User: The target is a DMP19 family protein from Bacillaceae: MKPQMKKSDLQDSNEIWNAVITVMTEYEYPSDSIVGNDTYLLYQYYSELESGGHESLFTWFSETIDMMGILQYSGKITALLEKIGAVEYAAIEKKYMIALWEKYNALENGEIEENAFYSILEKVDGEYYQLDGKLDHFLQNHFVEVHQQLIDIIE

The starting nanobody, numbered sequentially along its chain, is: EVQLVESGGGLVQPGGSLTLSCAASGFSVSRGAMAWYRQAPGKKRELVAGITRSGSLHYMDSVKGRFTISRDNAKNSVYLQMNSLRAEDTAVYYCARRRYDKELGKWVYHWGQGTLVTVSS

Folding the sequences together gives this model.
């Protein structure tokens, strides 16, 4: 069921941004909604990268990644980032995500030392942060495009 | 034996505060991620706040700015400071340890018994 929101609360892109985030924070992934599922994956990626980098993403969404498998998850995120125009972000994930995930699990199993993971993590997160928040723009445009499929707008 | 014991739940009025505690034994809270989850009646258990191995903090959006997770390695304990509580925060709160189980090839959780938080007038 799509949550209901007043049209007066959805007048500009910032209000739409906040509204879609509200939907995504209570979103039950996965659902029958392709648009809902895609937007949820994009939002969780964005939210974790902005707050704690790839370590945060892997830590808090490890169950999702395990259920999909890292090849499918990495491919899906890369394709979604490309679809919304965030091609520089997609390139980072295409290049690094699989290897970084494998090192994350190896660290957690005690198979590698901390430096082996954190040095590459810092490099990859650094490449993400050098893009200086451009992802916000692409995600905002996506939210504006899809919010009517996610929200039941009422008067 | 891995054990997680939550405490500090109770009845509080909207706008009030509570501090939840999680005393851990059988493992070190410093060697992996620790988290607080909550489960309201009729709902699925949801991640509220977490702290990674390296100390990075994670919060669900509805609690950002109101809740603070912290870890005390010397006491082998994890805390959740909850401020500006709302009726929607009413739930059983669980401390959780996450670890990768290489024999199963997946992440598994160790849970505490939970502590009830009720936010009501």
């Amino acid at each position: 069921m799509k949550p209901q929101m007043k049209k007066s609360d959805l007048q500009d892109s910032n209000e739409i941004w906040n509204a879609v985030i509200t939907v995504m924070t209570e979103y039950e992934y996965p659902s029958d909604s392709i648009v809902g599922n895609d937007t949820y994956l994009l939002y969780q990626y964005y939210s974790e990268l902005e707050s704690g980098g790839h370590e945060s993403l892997f830590t808090w969404f490890s169950e999702t990644i395990d259920m999909m498998g890292i090849l499918q998850y990495s491919g899906k995120i890369t394709a979604l980032l490309e679809k919304i125009g965030a091609v520089e972000y997609a390139a980072i994930e295409k290049k690094y995500m699989i290897a970084l995930w494998e090192k994350y699990n190896a660290l957690e199993n005690g198979e590698i030392e901390e430096n082996a993971f954190y040095s590459i993590l810092e490099k990859v997160d650094g490449e993400y942060y050098q893009l200086d928040g451009k992802l916000d723009h692409f995600l905002q445009n996506h939210f504006v495009e899809v919010h009517q499929q996610l929200i039941d707008i009422i008067e | 034996e891995v054990q997680l014991v939550e405490s500090g739940g109770g009845l509080v009025q909207p706008g009030g505060s509570l501090t939840l505690s999680c005393a851990a034994s059988g493992f070190s809270v410093s060697r992996g991620a620790m988290a607080w989850y909550r489960q309201a009646p009729g709902k699925k258990r949801e991640l509220v706040a977490g702290i990674t191995r390296s100390g990075s903090l994670h919060y669900m959006d509805s609690v950002k700015g109101r809740f603070t997770i912290s870890r005390d390695n010397a006491k082998n304990s994890v805390y959740l400071q909850m401020n500006s509580l709302r009726a929607e925060d009413t739930a059983v709160y669980y401390c959780a340890r996450r670890r990768y189980d290489k024999e199963l090839g997946k992440w598994v959780y160790h849970w505490g018994q939970g502590t009830l938080v009720t936010v009501s007038s």

How does it sit?

Reply: All structures and binding outcomes here are computed, not measured. Binder A35, L47, T52, H58 and R98 surround target W60. CDR2 also reaches target glutamates E48, E55 and E114, while CDR3's W107 lies against target W101 and Y104.

User: If we swap in I51W, does the binder hold on any differently?

Reply: Yes, its predicted hold weakens. CDR2's I51 only grazes target W60, and the mutant has no reliable pose. Tryptophan may be too bulky here.

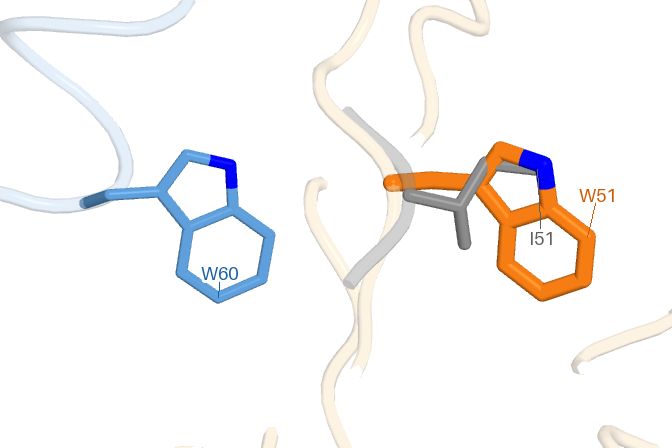
I51W near target W60, with the old side chain gray, the new one orange and the target blue. The close-ups each come from a single predicted structure, whose polar contacts are dashed; some don't hold up in repeat predictions, and the text doesn't count them.

User: Does R98T retain, exceed or fall short of the parent sequence's binding?

Reply: It is predicted to fall far short. CDR3's R98 rests against target T59 and W60, hydrogen-bonding to the T59 backbone and S62. Threonine, probably too short to reach, leaves the placement uncertain.

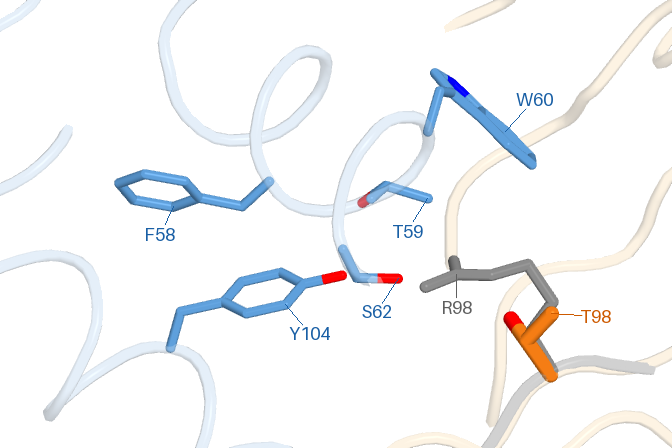
R98T overlaid on the earlier pose, near target T59, W60 and S62.

User: Is binding diminished by G50R?

Reply: Yes, predicted binding drops sharply, with no dependable pose. CDR2's G50 sits just at the edge of target W60, where a long side chain may not fit.

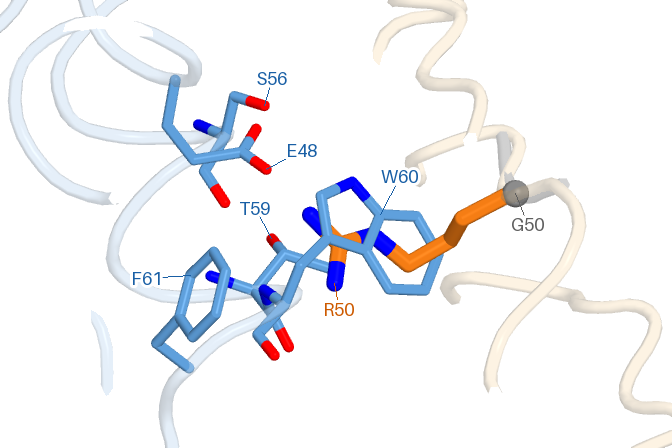
G50R overlaid on the earlier pose, near target E48, S56 and W60.

User: Is the T52K, H58L, Y109R mutant predicted to bind better?

Reply: No, predicted far worse, and it cannot be placed confidently. In the parent sequence, T52 touches target E55, T59 and W60, H58 hydrogen-bonds to target E48, and CDR3's Y109 meets target E63. No single mutation can be blamed.

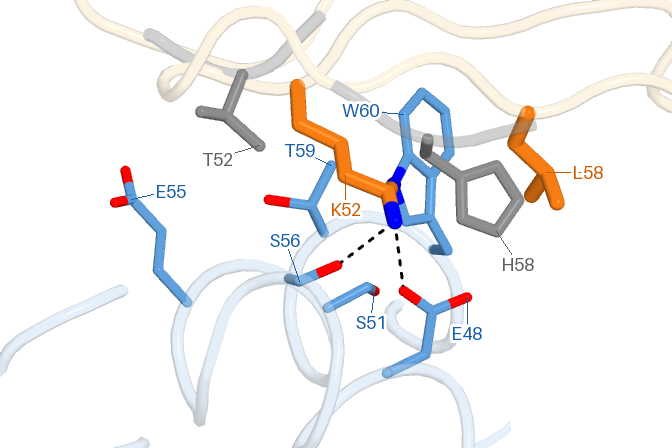
T52K and H58L near target E48, E55, T59 and W60.

User: Do G50P, I51Y and Y100Q together cost us anything?

Reply: Yes, much of the predicted binding, along with a credible pose. Binder G50 and I51 skim target W60, and CDR3's Y100 leans on target N105. Proline might distort the start of CDR2, but its effect is not isolated.

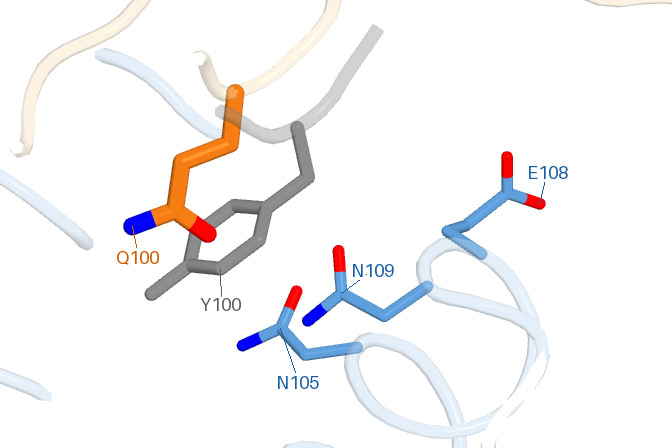
Y100Q overlaid on the earlier pose, near target N105, E108 and N109.

User: Does T52I make the binder less effective?

Reply: No, it is predicted to be far more effective, and becomes the parent sequence. Isoleucine keeps threonine's contacts with target E55, T59 and W60 and adds S56, while binder Y100 gains target E108. A similarly branched but more hydrophobic side chain probably fits better beside the tryptophan ring.

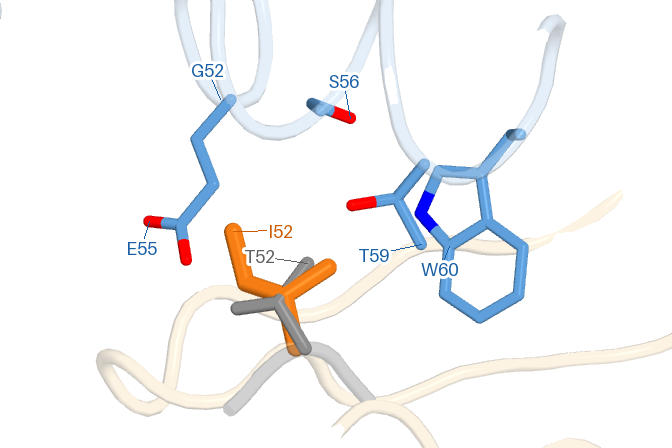
T52I near target E55, S56, T59 and W60.

User: With R98K swapped in, does the hold change?

Reply: Yes, the modelled hold loosens. Lysine keeps the hydrogen bonds to target T59 and S62 but shifts its packing from T59 to W60, and binder Y100 loses target E108. These small shifts do not clearly explain the drop.

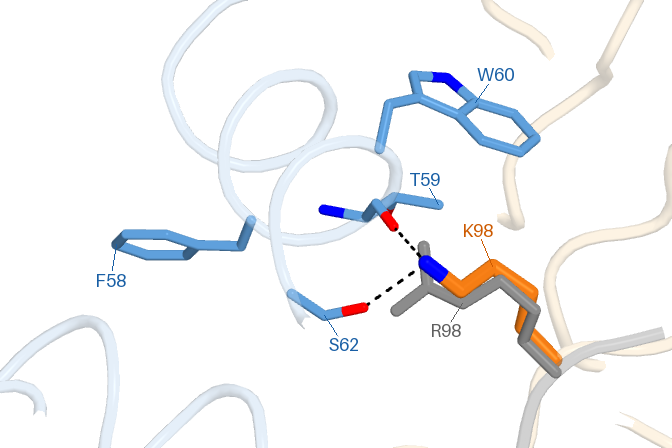
R98K near target T59, W60 and S62.

User: Does R98F match, exceed or fall short of the parent sequence?

Reply: It falls far short in predicted binding, with no settled pose. A phenyl ring cannot make arginine's hydrogen bonds to target T59 and S62, and may fit this polar spot poorly.

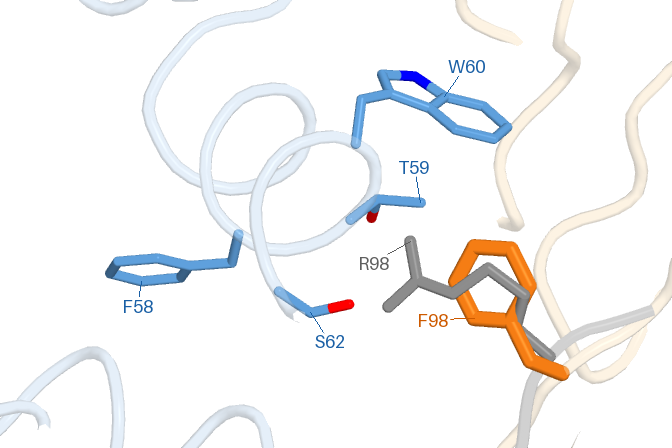
R98F overlaid on the earlier pose, near target T59, W60 and S62.

User: Is binding diminished with G32S, I52T and R98K combined?

Reply: No, predicted binding is enhanced, and all three carry forward. CDR1 position 32 makes no steady contact before or after. T52 gives up target S56, and K98 again shifts its packing to target W60. Binder S54 gains a backbone hydrogen bond to target E55, while binder A33 and R53 lose target W60 and Y118, respectively. Since the other two mutations are unfavorable separately, serine may help by steadying CDR1, but no mutant isolates it.

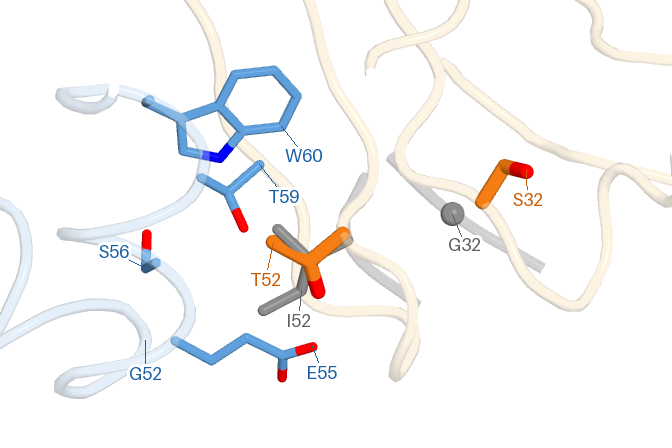
I52T and G32S, with target E55, S56, T59 and W60.

User: Is the G50L, T52N, Y109R mutant the better binder?

Reply: No, it is predicted to be much worse, without a trustworthy pose. It alters two CDR2 residues beside target W60 and removes the tyrosine against target E63. Crowding at position 50 would fit the G50R result, though any of the three could contribute.

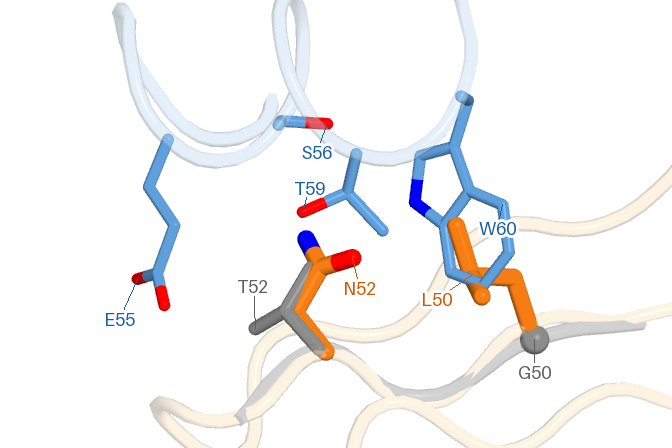
T52N and G50L overlaid on the earlier pose, near target E55, T59 and W60.

User: Does S56T cost any binding?

Reply: No, predicted binding stays about level, and the parent sequence is unchanged. CDR2's serine brushes target G52, and threonine brushes target S51 too. The extra methyl seems to matter little at this fringe.

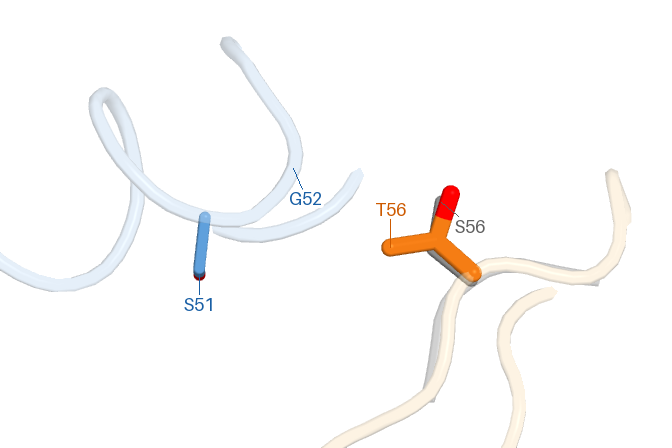
Binder S56T near target S51 and G52.

User: Do R53L, H58F and K98N render the binder less effective?

Reply: Yes, far less by prediction, and no convincing pose emerges. Leucine cannot form R53's salt bridges to target E108 and E114, phenylalanine cannot replace H58's hydrogen bond to target E48, and asparagine lacks lysine's reach. Their shares cannot be separated.

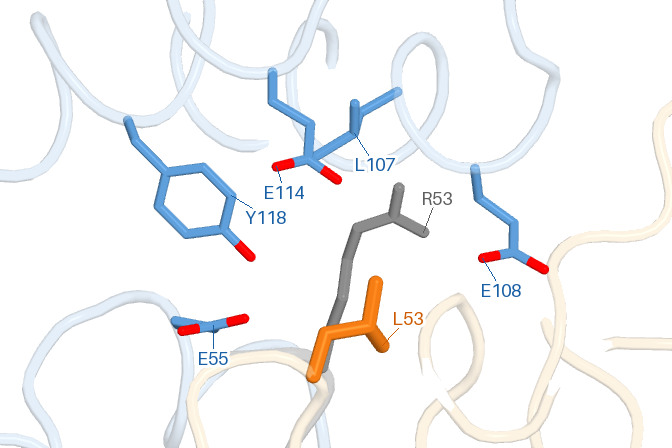
R53L overlaid on the earlier pose, near target L107, E108 and E114.

User: Does swapping in T52Q alter the hold?

Reply: Yes, the computed hold is far weaker. Glutamine keeps threonine's packing partners, adds target S56, and hydrogen-bonds to target E55, S56 and W60. The contacts alone do not explain this; burying a longer, polar side chain may cost more than those bonds repay.

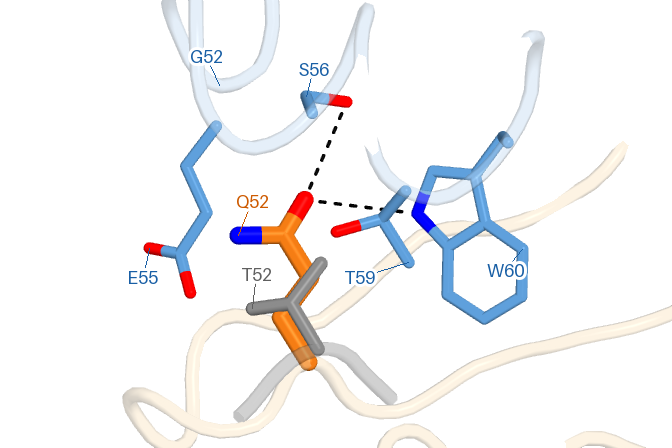
T52Q near target E55, S56, T59 and W60.

User: Does W107F retain the parent sequence's binding?

Reply: No, it is predicted to fall far below it. Phenylalanine still lies against target W101, Y104 and E108 and keeps the backbone bond to D66, but loses S62 and the hydrogen bond to N105. Contacts of binder R53, K98 and Y100 also shift. Tryptophan's larger ring and NH donor probably suit this site better.

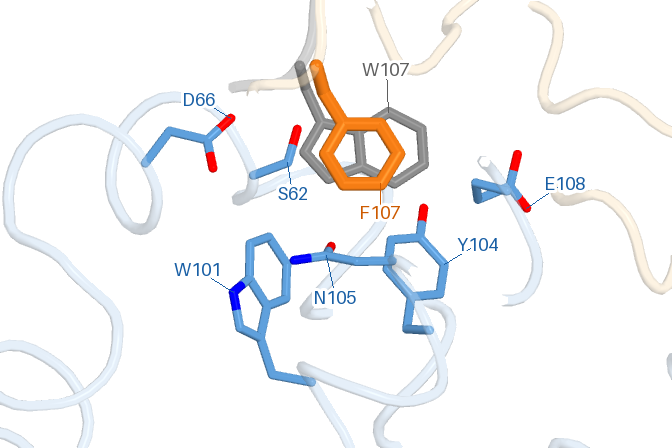
W107F near target S62, W101, Y104 and N105.

User: Is binding diminished in the Y109N mutant?

Reply: No, it is predicted to improve, and Y109N joins the parent sequence. Tyrosine rests against target E63, which asparagine hardly reaches. Binder K98 trades its hydrogen bonds to target T59 and S62 for packing against T59, and binder R53 loses its salt bridge to target E108. These changes offer no clear reason for the gain.

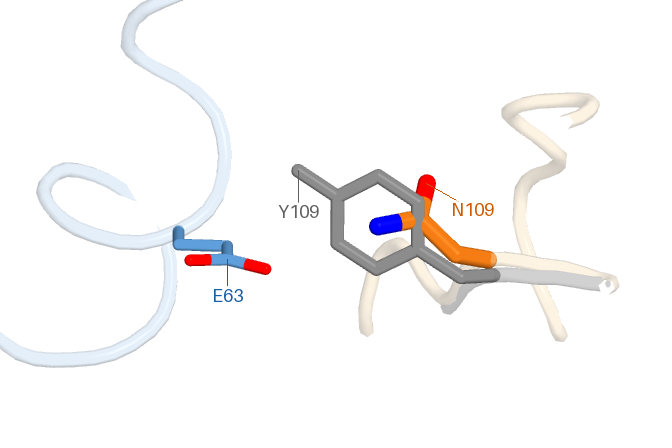
Y109N near target E63.

User: Is H58D predicted to give the better binder?

Reply: No, predicted far worse. Aspartate still touches target W60, but replaces histidine's hydrogen bond to target E48 with a nearby like charge, so repulsion is the likely cause. Binder framework residue D61 also loses target T25.

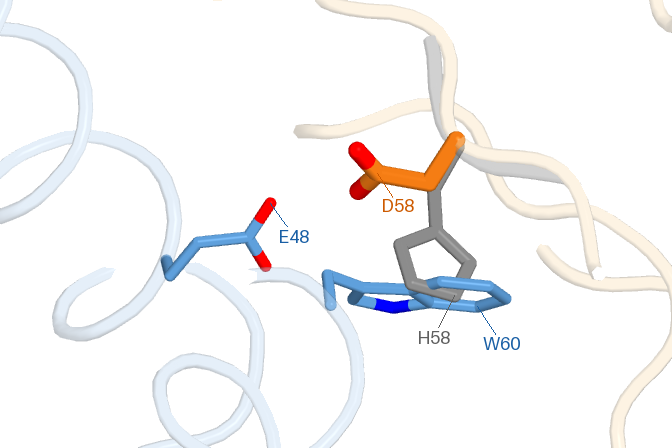
H58D near target E48 and W60, with the old binder overlaid on the new pose.

User: Which design is best overall?

Reply: The one carrying G32S, R98K and Y109N, predicted to bind far better than the start, with a confident interface: EVQLVESGGGLVQPGGSLTLSCAASGFSVSRSAMAWYRQAPGKKRELVAGITRSGSLHYMDSVKGRFTISRDNAKNSVYLQMNSLRAEDTAVYYCARKRYDKELGKWVNHWGQGTLVTVSS

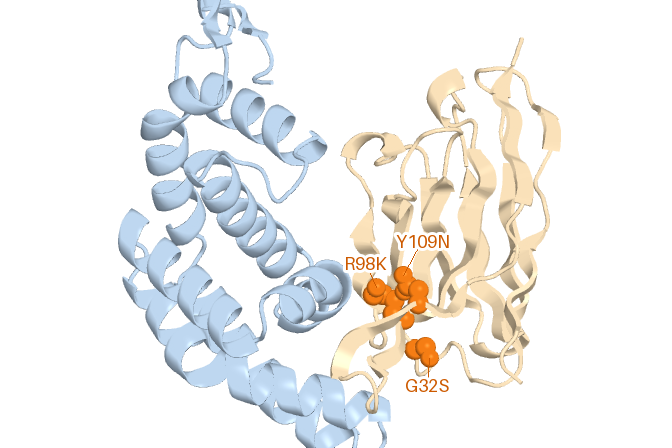
The final complex, with the target pale blue, the binder pale orange and side chains that differ from the start as orange spheres.

User: What does this target want from a binder?

Reply: The predictions favor a close fit around target W60, with hydrogen-bond donors or positive charges facing the nearby glutamates. In the binder, that means histidine at 58 toward target E48, R53 and S54 toward target E114 and E55, and tryptophan at 107 against target W101 and Y104.

Binder position 52 favors a compact, branched side chain: isoleucine beats threonine in isolation, although the best design carries threonine. Position 98 favors a long, positive one, with arginine ahead in isolation and lysine in the best design. At 109, asparagine outperforms tyrosine.

The predictions disfavor bulk at binder positions 50 and 51, glutamine at 52, negative charge at 58, short or aromatic residues at 98, and a smaller ring at 107.